# Mutating a minibinder against RNA polymerase sigma-70 factor

The target is the RNA polymerase sigma-70 factor of a Saprospiraceae bacterium.

Target sequence: MSELDYNTLWSRICADEQSALKKLFQHQFGPVCQCIYRFVKDQDLARDLAQNVFIRLWEKRNSLQIQSSVPAYLRRMAQNEALAHLRSKKIFSTEEEEIPDQVEDTTPEGQFLDGELSHQIQRAIETLPPRCQIIFKLSRFEERSYKEIADELSLSVKTVENQMGKALKMLRSEMAPYLSDP

Starting minibinder sequence: SGEIRRRIAELKRKRARLRGEVRETEIENYGASVLHLLLENKVEERGEPPTPAEEAELERLAQKIKDTKALLLRLEYEMFTTSGEIILLEEELQ

Folding the sequences together gives this model.
Amino acid sequence: MSELDYNTLWSRICADEQSALKKLFQHQFGPVCQCIYRFVKDQDLARDLAQNVFIRLWEKRNSLQIQSSVPAYLRRMAQNEALAHLRSKKIFSTEEEEIPDQVEDTTPEGQFLDGELSHQIQRAIETLPPRCQIIFKLSRFEERSYKEIADELSLSVKTVENQMGKALKMLRSEMAPYLSDP
Amino acid sequence: SGEIRRRIAELKRKRARLRGEVRETEIENYGASVLHLLLENKVEERGEPPTPAEEAELERLAQKIKDTKALLLRLEYEMFTTSGEIILLEEELQ
């Protein structure tokens, strides 16, 4: 489905349809995570906070008045969640201490690649300048068009294009030793 | 209330395992996505159609992107429902 009707999804969520919530989650969880990541710079924490955004959206579905787009409302909730976390800061450290044992690295369902290449690519992405990294992730991993990214980040399309070109050049340079055949 | 605390601990351990699975699946998805982009760019800059080997690799990477994205979405949703269960049980402990 190339374009989602968020007004219809929201109506179904307000009617307590969990399948509509799941569909909204499938399309918006990634962008919400990236919005939060801009503030906390920790992908696991960003996922945890993004989950809270969707939990609160569901809990408050019958009292919320969404007059803007649902995606824009979610971005606002994401920003508020991230800022609230930054003010408190104590919760993250406490939750990590409560995990009693080491978690085994492998599971049958969560296939772990033994590929050094995949981890090298992850490191290369992490070295990108922060704005460049966010734009790259939205474009390539969340499949946003340059226009959608520009609108979301309040940038020109040309700026988004320039940042993507920079990301491509840096990634090509970082990965050249691993991709050179001839 | 002892049972509730035990269940919460079980769910938190499950969430930690899911978090590890999500991270590794994401790394695989990002890796395949970047490799696909770089190969596409190489072919585009050359100005000629991809070789049969390049076509095969583009298809392999496209399939890996699709499979890891589907898995990632499933794992992230399972983390979400697990977190929701923890919140409900923590409220019940009140």

All structures and outcomes here come from computational prediction, not from measurements of binding.

## Trial 1: K64Y

Against the starting design, which is the first baseline, K64Y is predicted to be neutral. K64, in the binder's second helix, only grazes target L113. Tyrosine rests against target F112 and hydrogen-bonds to the backbone of G110 and F112. Meanwhile, binder I27 loses contact with target S118 and H119, which may offset the gain. Lysine stays.

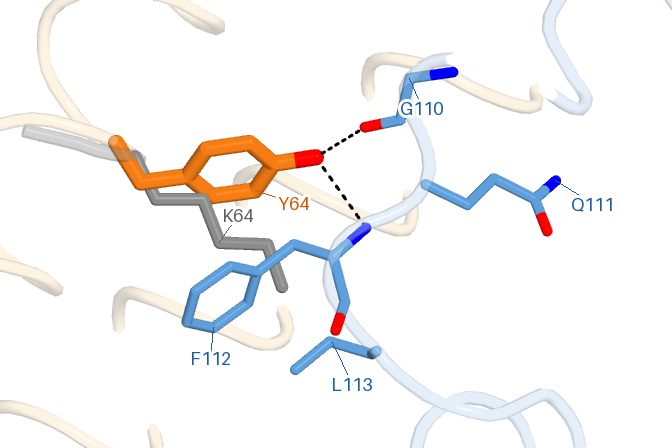
K64Y beside target G110 through L113, with the old side chain in gray, the new one in orange and target residues in blue. Each close-up shows one of several predicted models, with close polar atoms joined by dashes; only those that persist from model to model count as bonds in the text.

## Trial 2: F80I

F80I is predicted to be strongly deleterious. In the baseline, F80 of the second helix lies against target L21, F25, Q51, F54 and I55. With isoleucine, the binder cannot be placed reliably. The smaller, branched side chain probably cannot replace a broad aromatic ring, and F80 is retained.

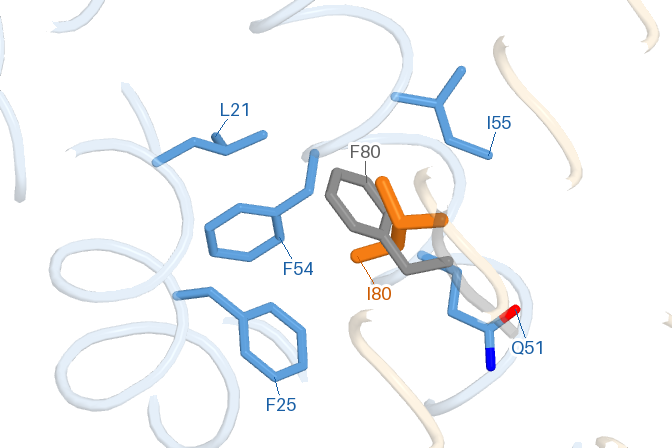
F80I with target L21, F25, Q51, F54 and I55.

## Trial 3: Y30Q

The prediction for Y30Q is neutral. Y30, in the binder's first helix, contacts target I125 and F141. Glutamine keeps F141 and gives up I125, but forms a hydrogen bond to target Q122. A polar contact seems able to compensate for a hydrophobic one here. The baseline is unchanged.

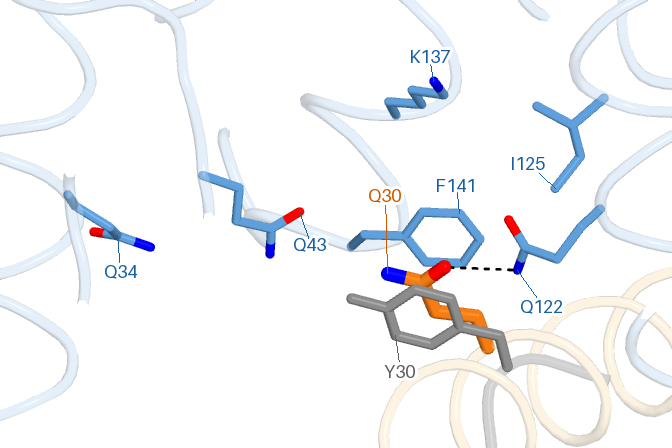
Y30Q among target residues including Q122, I125 and F141.

## Trial 4: E21D, E76D and Y77Q

Together, E21D, E76D and Y77Q are predicted to be deleterious. Binder E21, in the first helix, has no consistent partner. In the second helix, E76 touches target F25 and F29 and forms a salt bridge with R47, while Y77 lies against target K22 and F25.

The variant's placement is uncertain, so its contacts are unknown. Shortening the acid and removing the ring could both weaken this patch, but their effects cannot be separated. None of the mutations is kept.

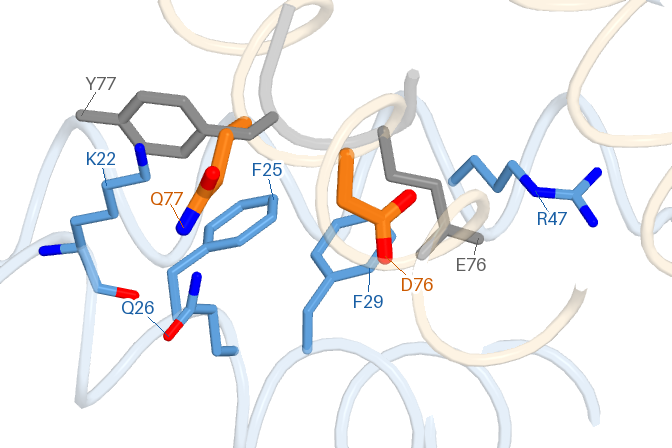
E76D and Y77Q overlaid on the baseline pose, near target K22, F25, Q26, F29 and R47.

## Trial 5: A16W, H36R and K64D

The combination of A16W, H36R and K64D is predicted to be deleterious. In the binder's first helix, A16 has no regular contact, and tryptophan merely brushes target V103 and E104. H36R loses a faint contact with target R140, and K64D, in the second helix, loses one with target L113. These marginal changes do not explain the result, and the set is discarded.

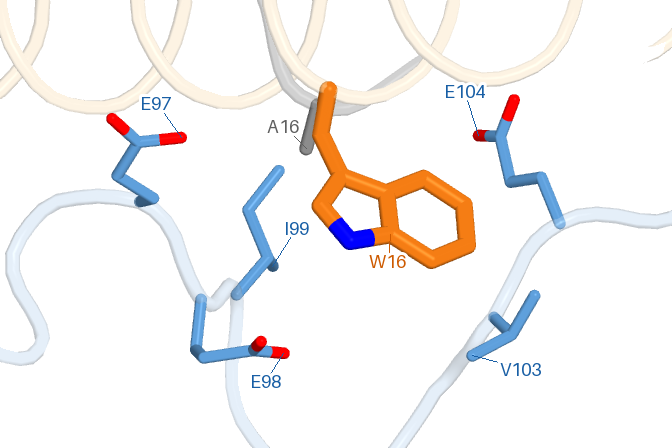
A16W near target E97, E98, I99, V103 and E104.

## Trial 6: F80K

F80K is predicted to be highly deleterious. The binder's ring again disappears from the largely hydrophobic patch around target F25, F54 and I55, and no dependable binding arrangement emerges. Burying a charge there would be costly, but uncharged isoleucine also fares badly, so loss of the ring is the likelier shared cause. F80 remains.

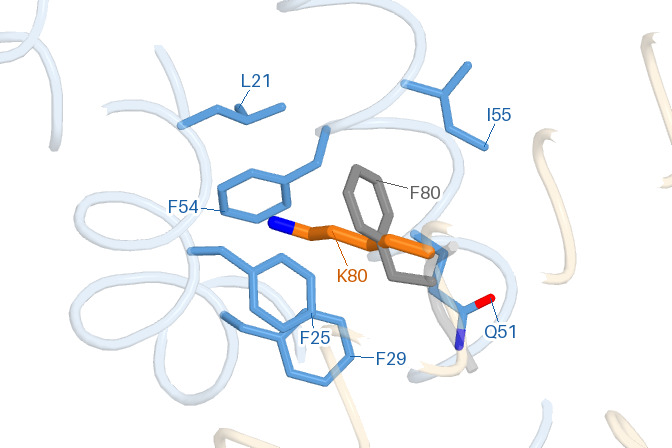
F80K overlaid on the baseline pose, with target L21, F25, F29, Q51, F54 and I55.

## Trial 7: L37R

A large deleterious effect is predicted for L37R. Binder L37, in the first helix, nestles against target F136, R140 and L168. With arginine, the model finds no trustworthy position for the binder. A long, positive side chain plausibly suits neither the hydrophobic residues nor the neighboring target arginine. Leucine is retained.

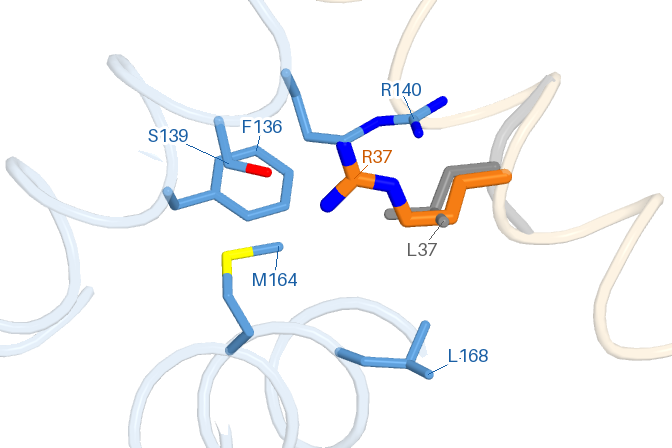
L37R overlaid on the baseline pose, near target F136, R140 and L168.

## Trial 8: K42I

K42I is predicted to be deleterious. Binder K42, late in the first helix, has only a glancing contact with target D181. Isoleucine instead lies against target R172 and L179, and binder Y30 gains a contact with target Q122. The added contacts do not account for the decline, although losing a positive charge near D181 might. The baseline keeps lysine.

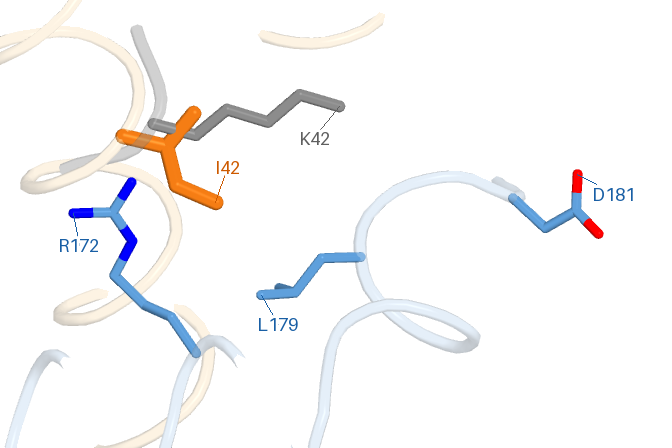
K42I with target R172, L179 and D181.

## Trial 9: L73I

Exchanging the two isomers in L73I is predicted to be neutral. At this position in the binder's second helix, both leucine and isoleucine rest against target Q26. The contact appears insensitive to where the side chain branches, and the mutation is not adopted.

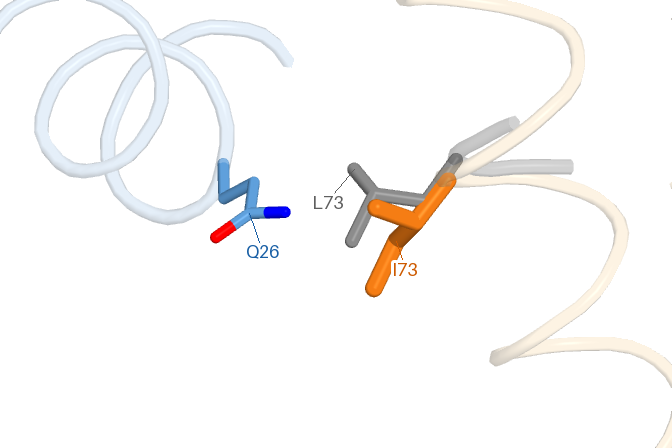
L73I beside target Q26.

## Trial 10: F80Y

F80Y is predicted to be beneficial, and it becomes the baseline. The mutation adds only a hydroxyl, yet the binder shifts on the target. Whereas F80 contacts target L21, F25, Q51, F54 and I55, Y80 lies against target G30, C33 and Q34.

The first helix changes partners too. Binder R19 trades its salt bridge with target D48 for one with D44 and a hydrogen bond to Q43. Binder V22 and E26 lose their contacts with target R47, and binder R15 approaches that like charge.

Tyrosine preserves the ring that isoleucine and lysine lack, and its hydroxyl may suit the more polar new site. The benefit probably belongs to the whole rearrangement.

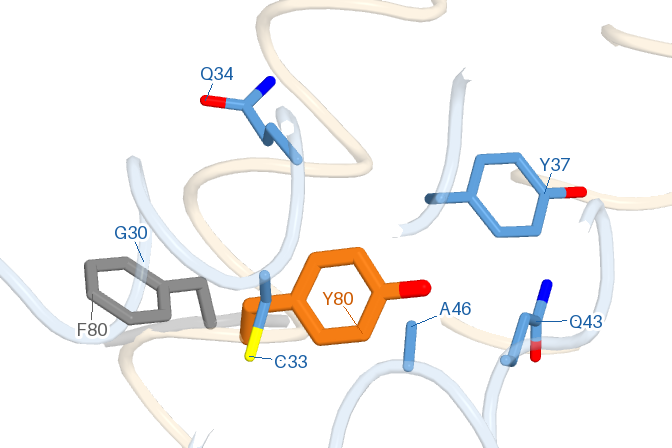
F80Y near target G30, C33 and Q34, with the previous binder overlaid on the new pose.

## Trial 11: Y30M

Y30M is predicted to be strongly deleterious. In the current baseline, binder Y30 hydrogen-bonds to target K41 and touches I125 and F141. Methionine retains only I125. The binder shifts again: its R19 loses target Q43 and D44, and its E26 returns to target R47.

Glutamine, tolerated in the earlier pose, kept both a hydrogen-bonding group and the F141 contact. Methionine keeps neither, which may explain the difference. It is rejected.

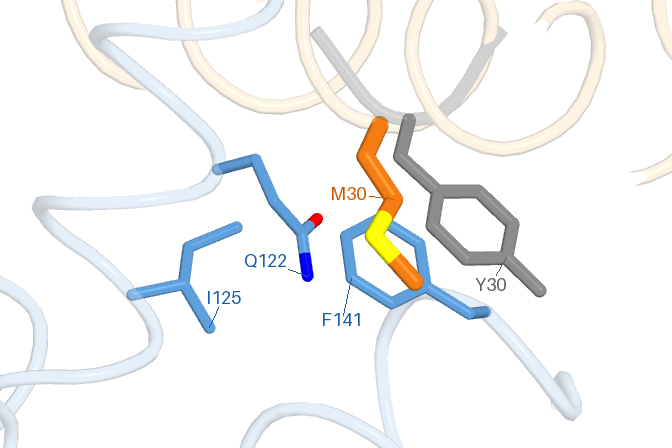
Y30M near target Q122, I125 and F141, with the previous binder overlaid on the new pose.

## Trial 12: Y30N, E54Q and L73Y

As a group, Y30N, E54Q and L73Y are predicted to be beneficial, and all three enter the baseline. Binder N30 gives up target K41 and I125, but keeps F141 and hydrogen-bonds to Q122, much as glutamine did. In the second helix, binder position 54 has no lasting target contact before or after, and Y73 preserves the backbone hydrogen bond that L73 makes to target Q34.

Elsewhere, binder E24 gains a hydrogen bond to target H119, and binder Y77 meets target Q34. No single mutation can be credited, but neither a ring at position 30 nor its bond to K41 appears essential.

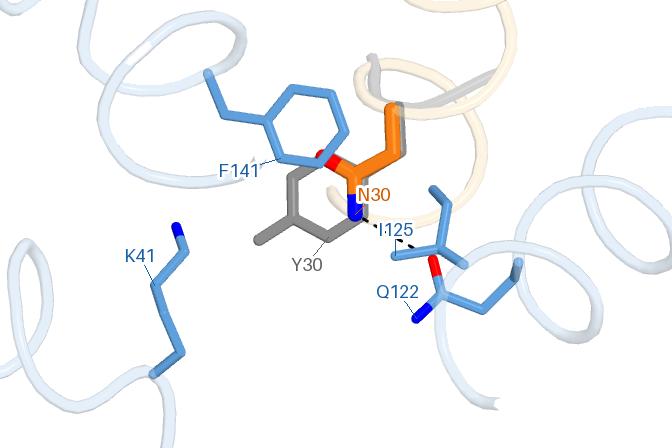
Y30N with target K41, Q122, I125 and F141.

## Trial 13: N41T

N41T is predicted to be neutral. Binder N41, in the first helix, touches target L168 and hydrogen-bonds to R172. Threonine makes only slight contact with either. The hydrogen bond therefore seems dispensable, at least when the replacement is small and uncharged. Asparagine stays in the baseline.

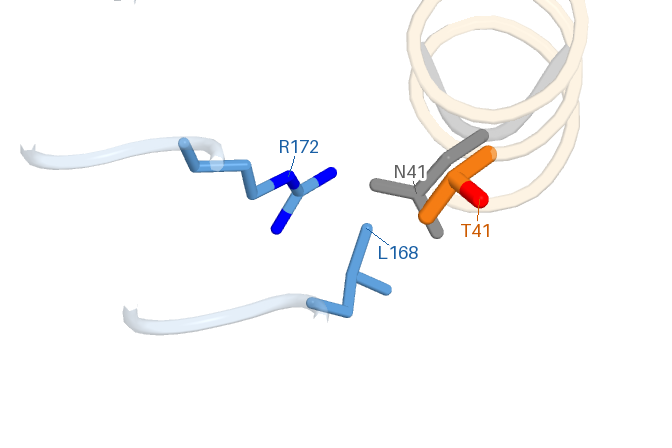
N41T beside target L168 and R172.

## Trial 14: R23N

The R23N mutation is predicted to be beneficial and is carried forward. Binder R23, in the first helix, formed a salt bridge with target D44 in the starting design but has no stable partner in the baseline. The shorter asparagine hydrogen-bonds to target Q43. Binder S83 also gains contact with target R47, while binder Y77 loses target Q34. Replacing an unpaired charge with an amide that has a partner is a plausible source of the gain.

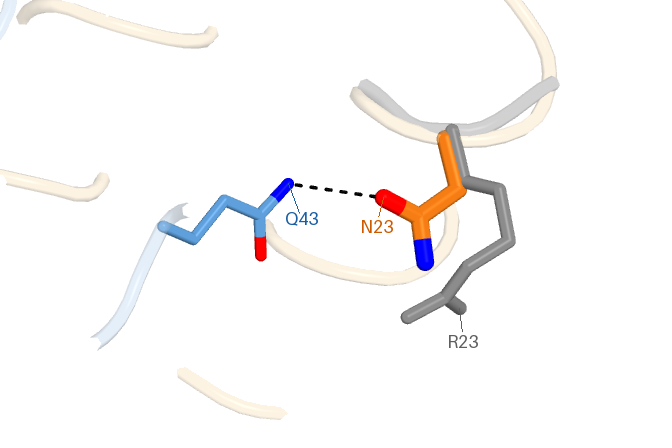
R23N beside target Q43.

## Trial 15: N23D, E26Y and E91Q

Combining N23D, E26Y and E91Q is predicted to be severely deleterious. Binder D23 keeps the hydrogen bond to target Q43. One helical turn away, binder E26 touches and hydrogen-bonds to target Y37 and forms a salt bridge with K41; tyrosine retains only the packing against Y37. E91Q, in the binder's second helix, removes a fleeting contact with target K22.

The lost polar bonds of E26 are the most apparent cause, but the other mutations may contribute, for instance through the new negative charge at position 23. The baseline stands.

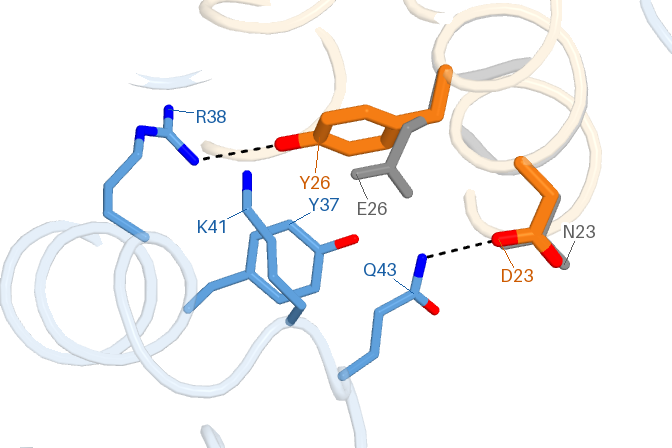
E26Y and N23D with target Y37, R38, K41 and Q43.

## Trial 16: N41R

N41R is predicted to be deleterious. Arginine preserves the binder's contact with target L168 but loses the hydrogen bond to R172. Since threonine gives up that bond without a clear penalty, arginine's bulk or its positive charge near R172 is the more likely problem. N41 is retained.

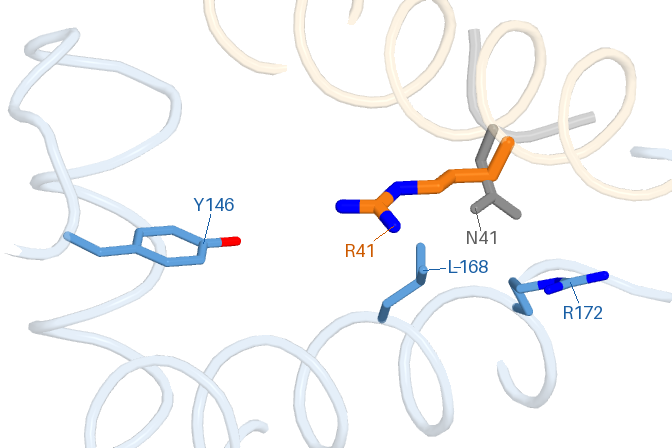
N41R with target Y146, L168 and R172.

## The final design and what the target favors

The best design is the baseline from trial 14, carrying R23N, Y30N, E54Q, L73Y and F80Y. It is predicted to be far better than the start, with a confidently modelled interface.

Final sequence: SGEIRRRIAELKRKRARLRGEVNETEIENNGASVLHLLLENKVEERGEPPTPAQEAELERLAQKIKDTKALLYRLEYEMYTTSGEIILLEEELQ

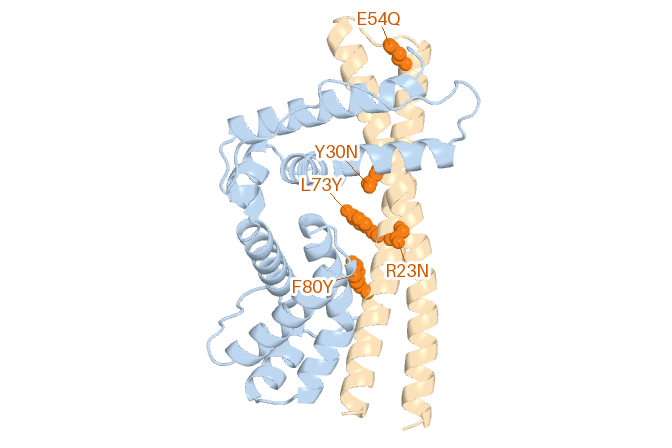
The final complex, with the target in pale blue, the binder in pale orange and mutated side chains as orange spheres.

The predictions favor a hydrophobic face on the binder's first helix. I27, V34, L35, L37 and L38 cover a target surface that includes H119, I121, I125, F136, L168, M175 and L179. Of these binder positions only 37 is tested, and arginine there is strongly disfavored.

Around this face, the predictions favor matched polar groups: binder N23 with target Q43, binder E26 with target Y37 and K41, and binder N30 with target Q122 and F141. Position 41 accepts small, uncharged asparagine or threonine, and position 42 favors lysine, which pairs with target D181 in the final model.

On the second helix, binder position 80 calls for an aromatic ring, preferably tyrosine against target G30, C33 and Q34. Nearby, binder E76 pairs with target R38, while binder I87 and L88 cover target F25, although these final contacts are not tested directly.

The substitutions to avoid, according to these predictions, are isoleucine or lysine at binder position 80, arginine at 37 or 41, methionine at 30 and isoleucine at 42. Replacing the glutamate at 26 also looks risky, though that evidence comes only from a combined trial.